# Designing a minibinder for a bacterial RiboL-PSP-HEPN domain-containing protein

Target sequence: MTVHSAKSLFDQNIQSAQECLDLFDGLSKLKVNVNLDWLLRAAIVFAVSALDTYFHDKVKYKVGHFSLNDLPPQLANFQIPIRELVTWDEAQRKGNVLRNWVTDHLSVRPLQSPTAIADAMKLAGYESLWDRIEPNKTHKQALLEKFNSLIKRRNQISHEGDREQSRRSGKKLREITRDSVETTIKFVEDLIVKVETAFPK

Starting binder: GHYFDEFFEKILEIFEVVLKNLDGGSPKGRRAIVLLFKMARLFLRESGSDDDDDREIIKDMFRRFSENNGVEDDVMREVFEEFRR

Every structure here, and every gain, loss or tie, is a computational estimate rather than a measurement.

## Round 1

Problem. The starting binder, our first incumbent, receives Y3→E, V17→A and F43→W. Its Y3 touches target S158, H159 and G161; V17 meets target L27, V32 and V34; and F43 meets target W38, A42, V45 and I157. Does predicted affinity rise or fall?

Solution. Neither; it is about unchanged, and the incumbent stays. E3 keeps only target H159, A17 keeps only V34, and W43 loses steady contact. New contacts from binder F7 and I14 may compensate.

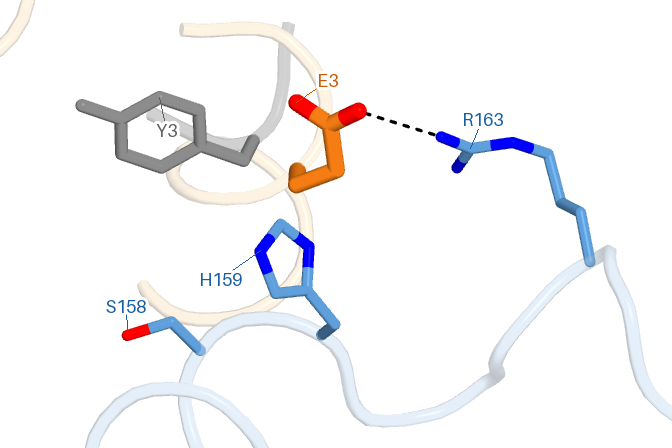
Y3→E near target S158, H159 and R163, with the old binder overlaid on the new pose (old side chain gray, new orange, target blue). In every panel, a dashed line is a polar contact in that particular model; the description keeps to bonds found in a majority of the models.

## Round 2

Problem. The same binder positions receive Y3→T, V17→Y and F43→I. Is this variant predicted to out-bind the incumbent?

Solution. No, it falls short and is dropped. The pose shifts: T3 touches target H159 and E160, Y17 reaches only V32, and I43 disengages. Binder A32 and L35 both leave target L23, suggesting poorer hydrophobic packing, though no single swap can be blamed.

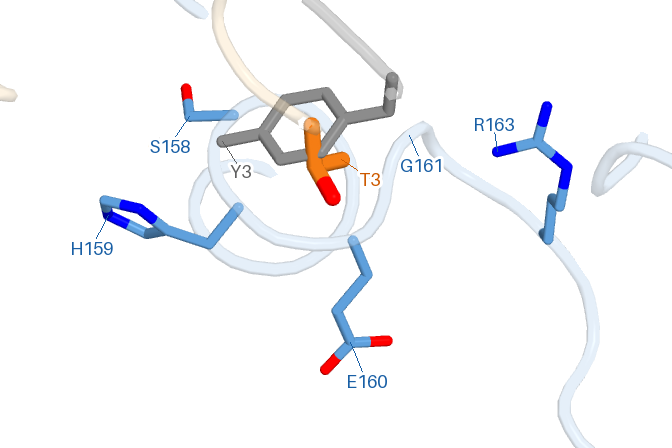
Y3→T beside target S158, H159, E160 and G161.

## Round 3

Problem. Binder E6 forms a salt bridge with target R163, F7 rests against target W38, and F65 lies off the interface. Do E6→F, F7→Y and F65→Y leave predicted binding intact?

Solution. Yes, and they improve it, making this the new incumbent. F6 trades the salt bridge for contact with target W38 and G161. Y7 keeps W38 and hydrogen-bonds to the target backbone at I157, S158 and G161, while Y65 stays out of contact. Tyrosine plausibly suits this spot by offering a ring to the tryptophan and a hydroxyl to the backbone, but the swaps share the credit.

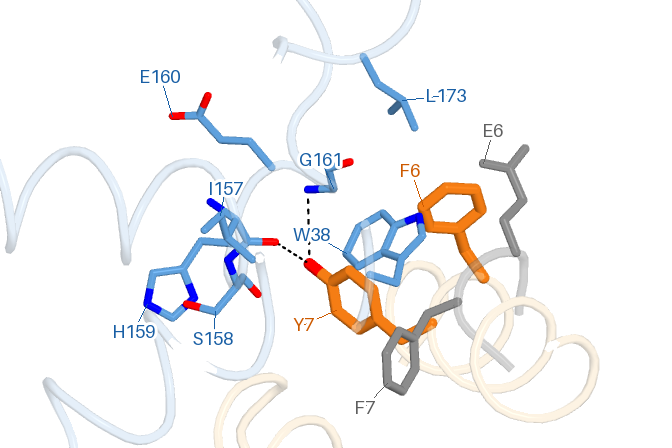
F7→Y and E6→F with target W38, I157, S158 and G161.

## Round 4

Problem. Binder Y3 touches target E160 and G161, Y7 makes its backbone hydrogen bonds, and L35 sits among target S16, E19, C20, L23 and F46. State whether Y3→F, Y7→F and L35→K together favor predicted binding.

Solution. They are strongly unfavorable and are discarded. The binder can no longer be placed reliably. Removing Y7's hydroxyl and putting a charge into a largely hydrophobic site are both plausible causes.

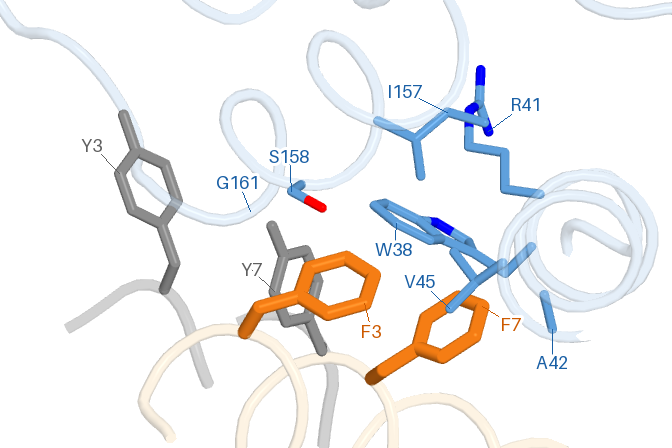
Y7→F and Y3→F with target W38, I157, S158 and G161.

## Round 5

Problem. Binder I14 leans against target L39. If only predicted improvements are worth keeping, does I14→S qualify?

Solution. It does not; modelled binding drops sharply. S14 makes no lasting target contact, and binder E46 lets go of target S158. Small, polar serine probably leaves a gap where isoleucine covered a hydrophobic surface.

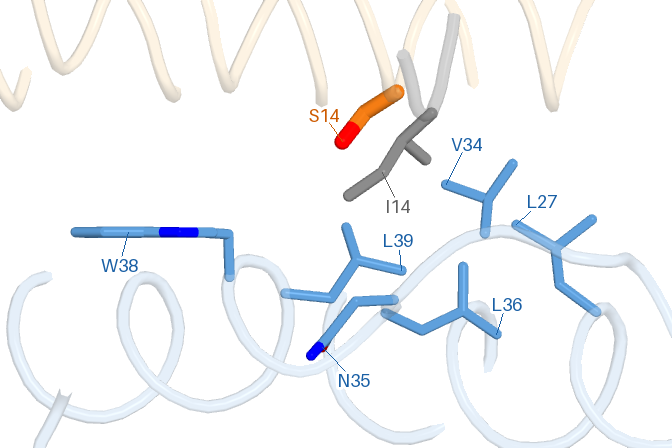
I14→S facing target V34, L36, W38 and L39.

## Round 6

Problem. Binder Y3 touches target E160 and G161, and N21 touches target L30. Binder E46 meets target V45, hydrogen-bonds to S158 and forms a salt bridge with R154. What happens to predicted binding with Y3→K, N21→W and E46→V?

Solution. It likely stays put, as does the incumbent. V46 retains only a contact with target S158, but K3 hydrogen-bonds to that residue's backbone and W21 spans target L30 and V32. These gains may offset the lost salt bridge.

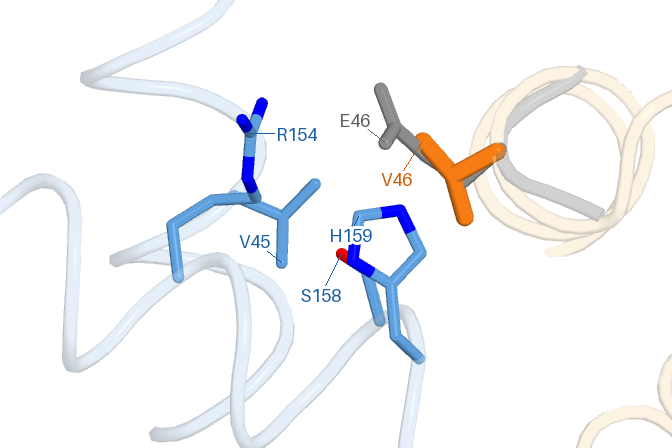
E46→V near target V45, R154 and S158.

## Round 7

Problem. Binder V18 nestles against target L23 and L27. Does V18→A gain or lose predicted affinity?

Solution. It loses affinity and is set aside. A18 only grazes target L27. A lone methyl group seems too short to fill the space beside these leucines.

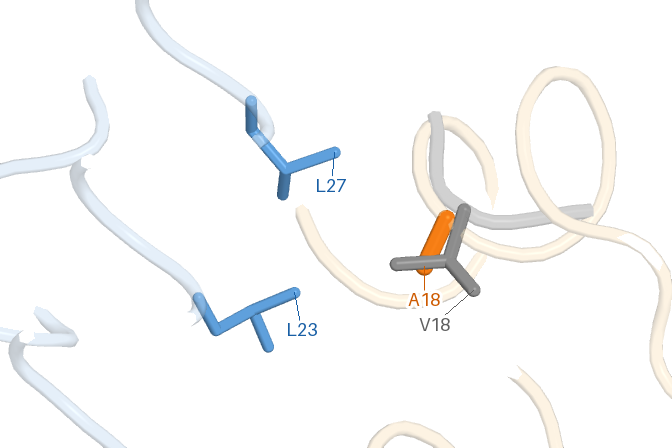
V18→A opposite target L23 and L27.

## Round 8

Problem. I14→W enlarges the binder residue that meets target L39. Can it out-bind the incumbent in the predictions?

Solution. No, it falls far short. W14 touches target V34, W38 and L39 and hydrogen-bonds to the N35 backbone. However, binder Y7 loses its hydrogen bonds to target S158 and G161, and binder K10 leaves target W38. The bulky ring probably disturbs the seating of the first helix, so extra local contact comes at a cost elsewhere.

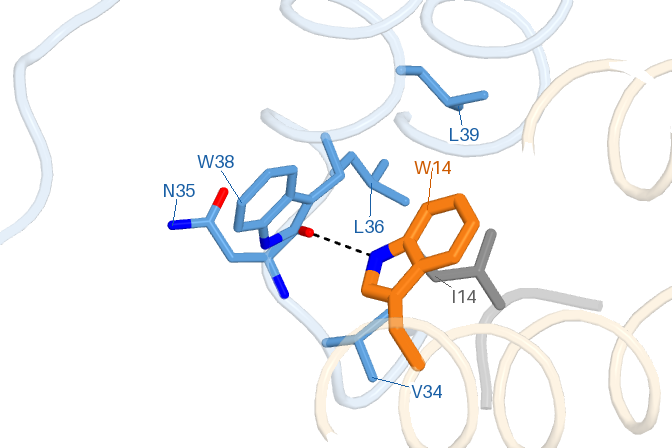
I14→W near target V34, N35, W38 and L39, with the old binder overlaid on the new pose.

## Round 9

Problem. Binder F6 lies against target W38 and G161. Does F6→M leave predicted binding intact?

Solution. Yes, essentially untouched, and the incumbent keeps F6. Methionine reaches the same target residues, suggesting that a flexible hydrophobic chain serves here about as well as a ring.

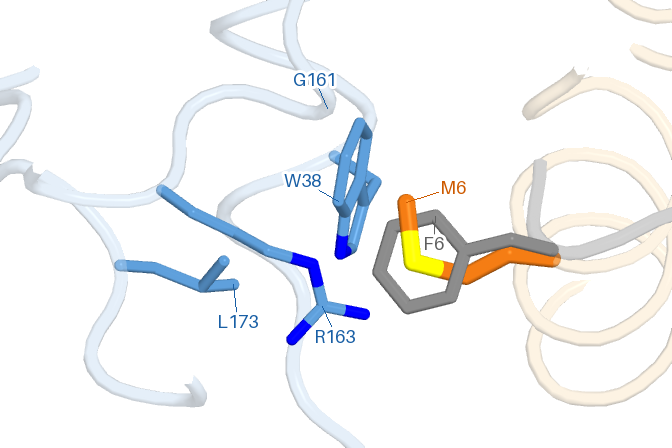
F6→M beside target W38 and G161.

## Round 10

Problem. Binder I57, in the third helix, has no regular contact with the target. Is I57→F favorable or unfavorable for predicted binding?

Solution. Favorable, and the variant becomes the incumbent. F57 does not engage the target either, and binder F43 loses touch with target W38, so the contacts do not explain the gain. Altered packing within the binder is one possibility.

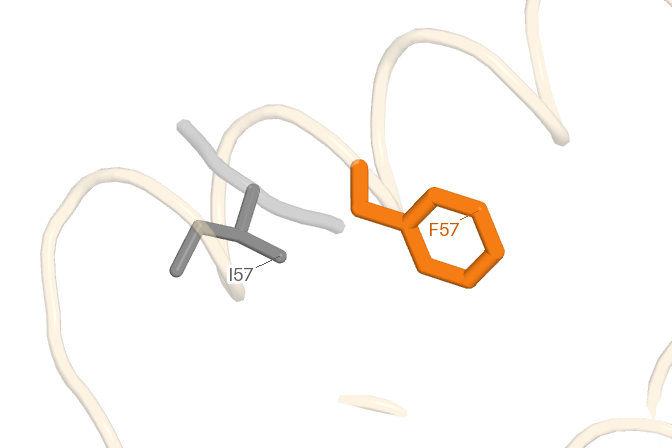
I57→F, with the old binder overlaid on the new pose and no target residue close enough to draw.

## Round 11

Problem. With F57 in place, binder I14 still touches target L39. Does I14→S now qualify as a predicted improvement?

Solution. No; computed binding again falls steeply, and I14 stays. Serine disengages, binder V18 leaves target L27, and binder E46 loses its hydrogen bond to target S158. Binder F43 regains target W38, apparently too little to make up for the missing hydrophobic bulk.

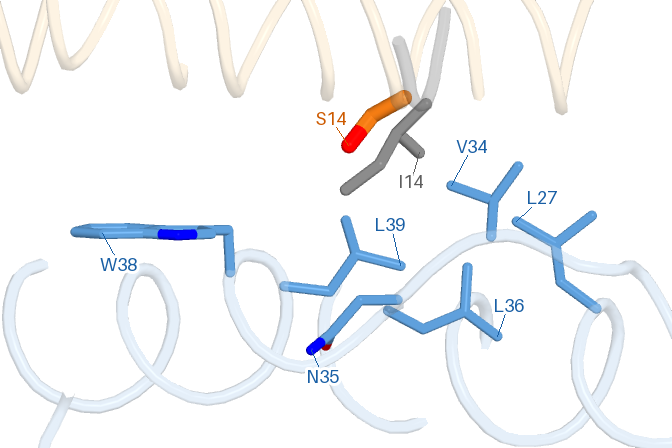
I14→S near target L27, V34, W38 and L39.

## Round 12

Problem. Binder K38 rests against target F46. What happens to predicted binding with K38→A?

Solution. It likely holds level, so the incumbent stands. Alanine still touches target F46, which suggests that lysine's charge and long reach contribute little.

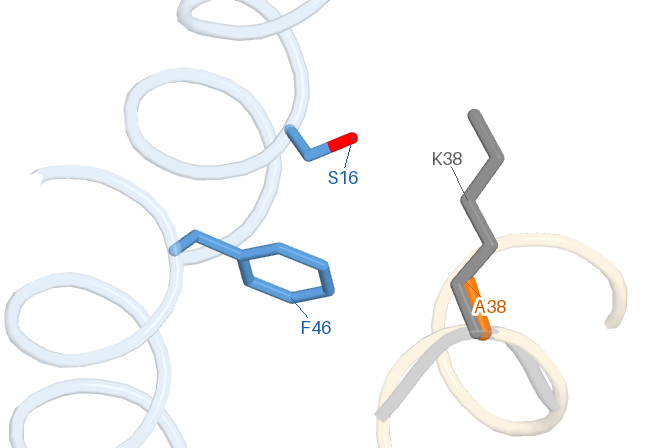
K38→A near target S16 and F46.

## Round 13

Problem. Binder E46 meets target V45 and S158 and pairs with R154. Does the E46→D variant gain or lose predicted affinity?

Solution. It loses a great deal and is rejected. D46 keeps the hydrogen bond to target S158 but, being shorter, misses R154 and V45. The lost salt bridge may not be the whole story, since valine was tolerated alongside other swaps in round 6. Aspartate may also pay for holding an unpaired charge at the interface.

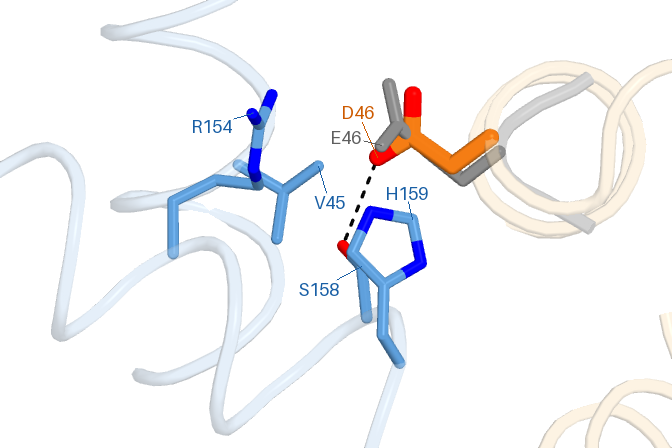
E46→D with target V45, R154 and S158.

## Round 14

Problem. Binder Y3 touches target H159, E160 and G161; F6 touches target W38; and F43 meets target A42, V45, I157 and S158. Is a variant with Y3→E, F6→P and F43→W expected to beat the incumbent?

Solution. No, it trails far behind. E3 and P6 both disengage, while W43 touches target W38 and I157. Proline, which disrupts helices, is the leading suspect because the other swaps appeared in round 1's tie, although that was a different background.

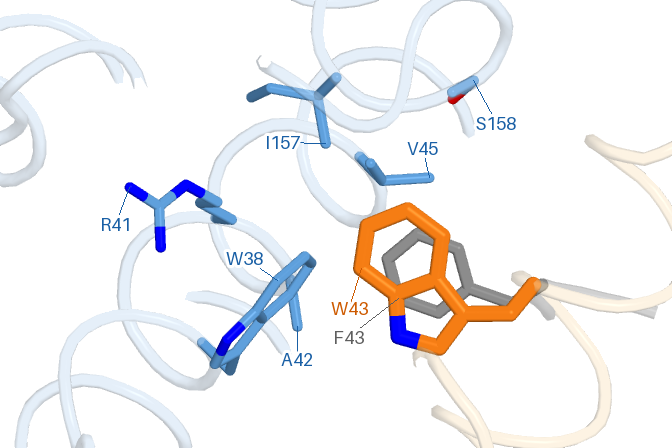
F43→W among target W38, A42, V45 and I157.

## Round 15

Problem. Binder R31 forms a salt bridge with target E19, L35 fills the site by target C20, L23 and F46, and L42 covers target V45 and F46. Does predicted binding survive R31→Q, L35→A and L42→A?

Solution. No, it is badly impaired, and the swaps are dropped. No dependable pose emerges. Losing a charge pair and both leucines probably strips the second helix of its grip, though their separate roles cannot be resolved.

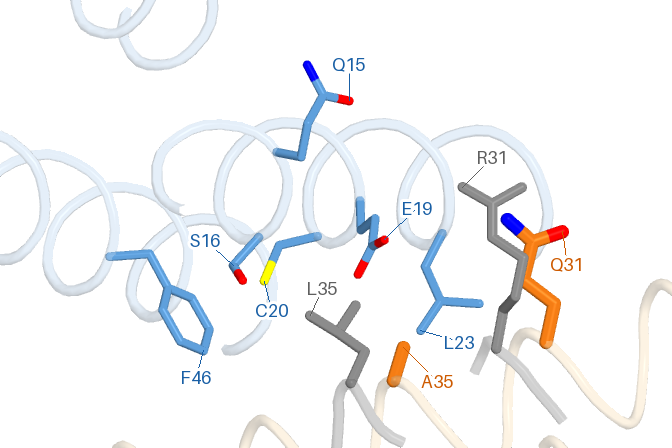
L35→A and R31→Q near target E19, C20, L23 and F46.

## Round 16

Problem. Binder L35 and L42 both touch target F46, and binder E46 pairs with target R154. State whether L35→E, L42→V and E46→L favor predicted binding.

Solution. They are strongly unfavorable and are not kept. The binder's placement is again uncertain. Glutamate at binder position 35 would face hydrophobic residues and the like charge of target E19, but the shorter V42 and the lost salt bridge could also matter.

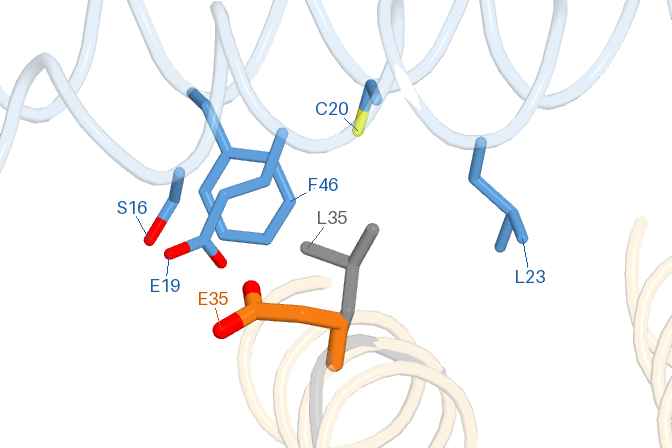
L35→E near target E19, C20, L23 and F46, with the variant overlaid on the earlier design's pose.

## Round 17

Problem. Binder M39 fits among target L39, A42 and F46. Does M39→F earn a place by improving predicted binding?

Solution. It does not; modelled binding falls sharply. F39 touches target A42, V45 and F46 but leaves L39. Binder V18 and L35 lose target L27 and L23 respectively, and binder Y7 exchanges its backbone hydrogen bond to target S158 for one to D162. The rigid ring probably forces a rearrangement that flexible methionine avoids.

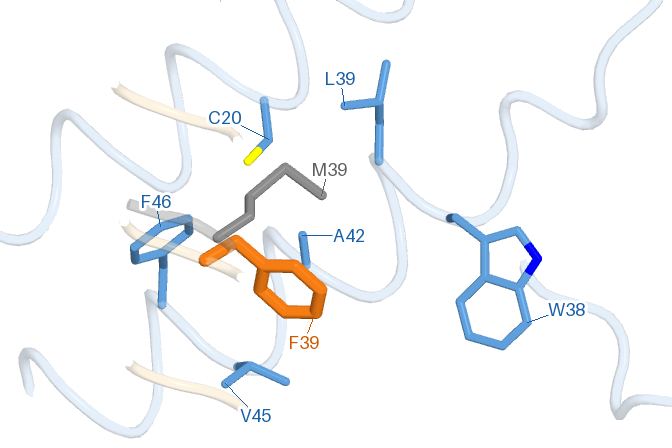
M39→F among target L39, A42, V45 and F46.

## Round 18

Problem. Binder K38 lies against target F46. What happens to predicted binding with K38→V?

Solution. It likely changes little, and the incumbent remains. Valine keeps the contact with target F46, although binder E46 loses its hydrogen bond to target S158. As with alanine, the position appears tolerant.

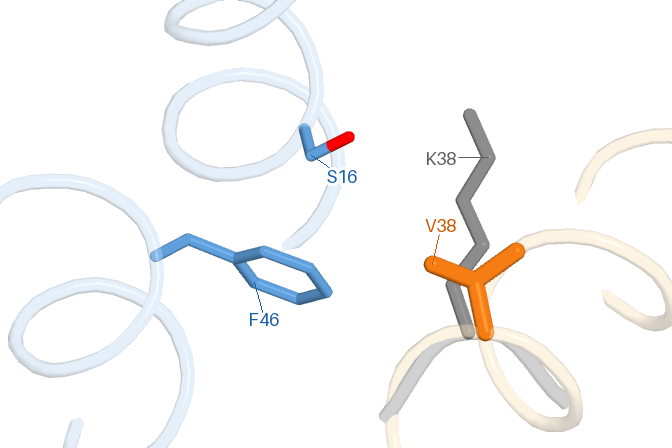
K38→V near target S16 and F46.

## What the target wants

The best design is the round 10 variant, carrying E6→F, F7→Y, I57→F and F65→Y. It has a confidently modelled interface and is predicted to bind far better than the starting binder.

Final binder: GHYFDFYFEKILEIFEVVLKNLDGGSPKGRRAIVLLFKMARLFLRESGSDDDDDREFIKDMFRRYSENNGVEDDVMREVFEEFRR

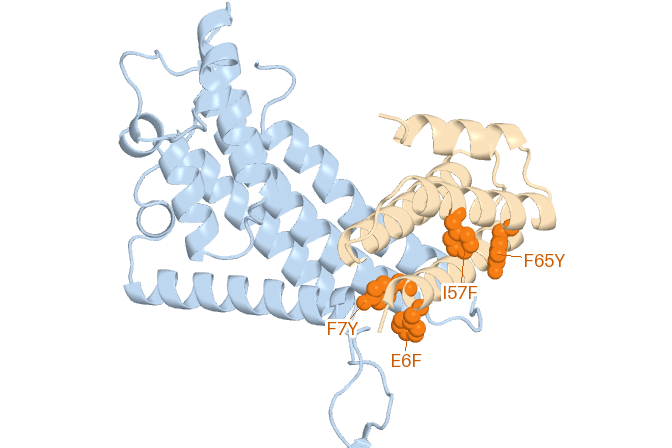
The final complex, with the target pale blue, the binder pale orange and the side chains changed from the start as orange spheres.

The predictions favor hydrophobic side chains of well-matched size on the binder's first two helices. The clearest cases are I14 against target L39, V18 against target L23 and L27, and flexible M39 among target L39, A42 and F46. They also favor keeping binder L35 and L42 around target F46, though that evidence comes from combined swaps.

For polar contacts, they favor binder E46, long enough to reach target R154, and, less directly, Y7, which joins target W38 to the backbone around S158. Binder position 6 accepts phenylalanine or methionine beside target W38, and phenylalanine helps at position 57 without touching the target. Binder position 38 is forgiving, and positions 3, 17, 21 and 43 tolerate some changes in combination.

The predictions argue against serine or tryptophan at binder position 14, alanine at 18, phenylalanine at 39 and aspartate at 46. More tentatively, they warn against proline at 6 and charged or very small residues at 35.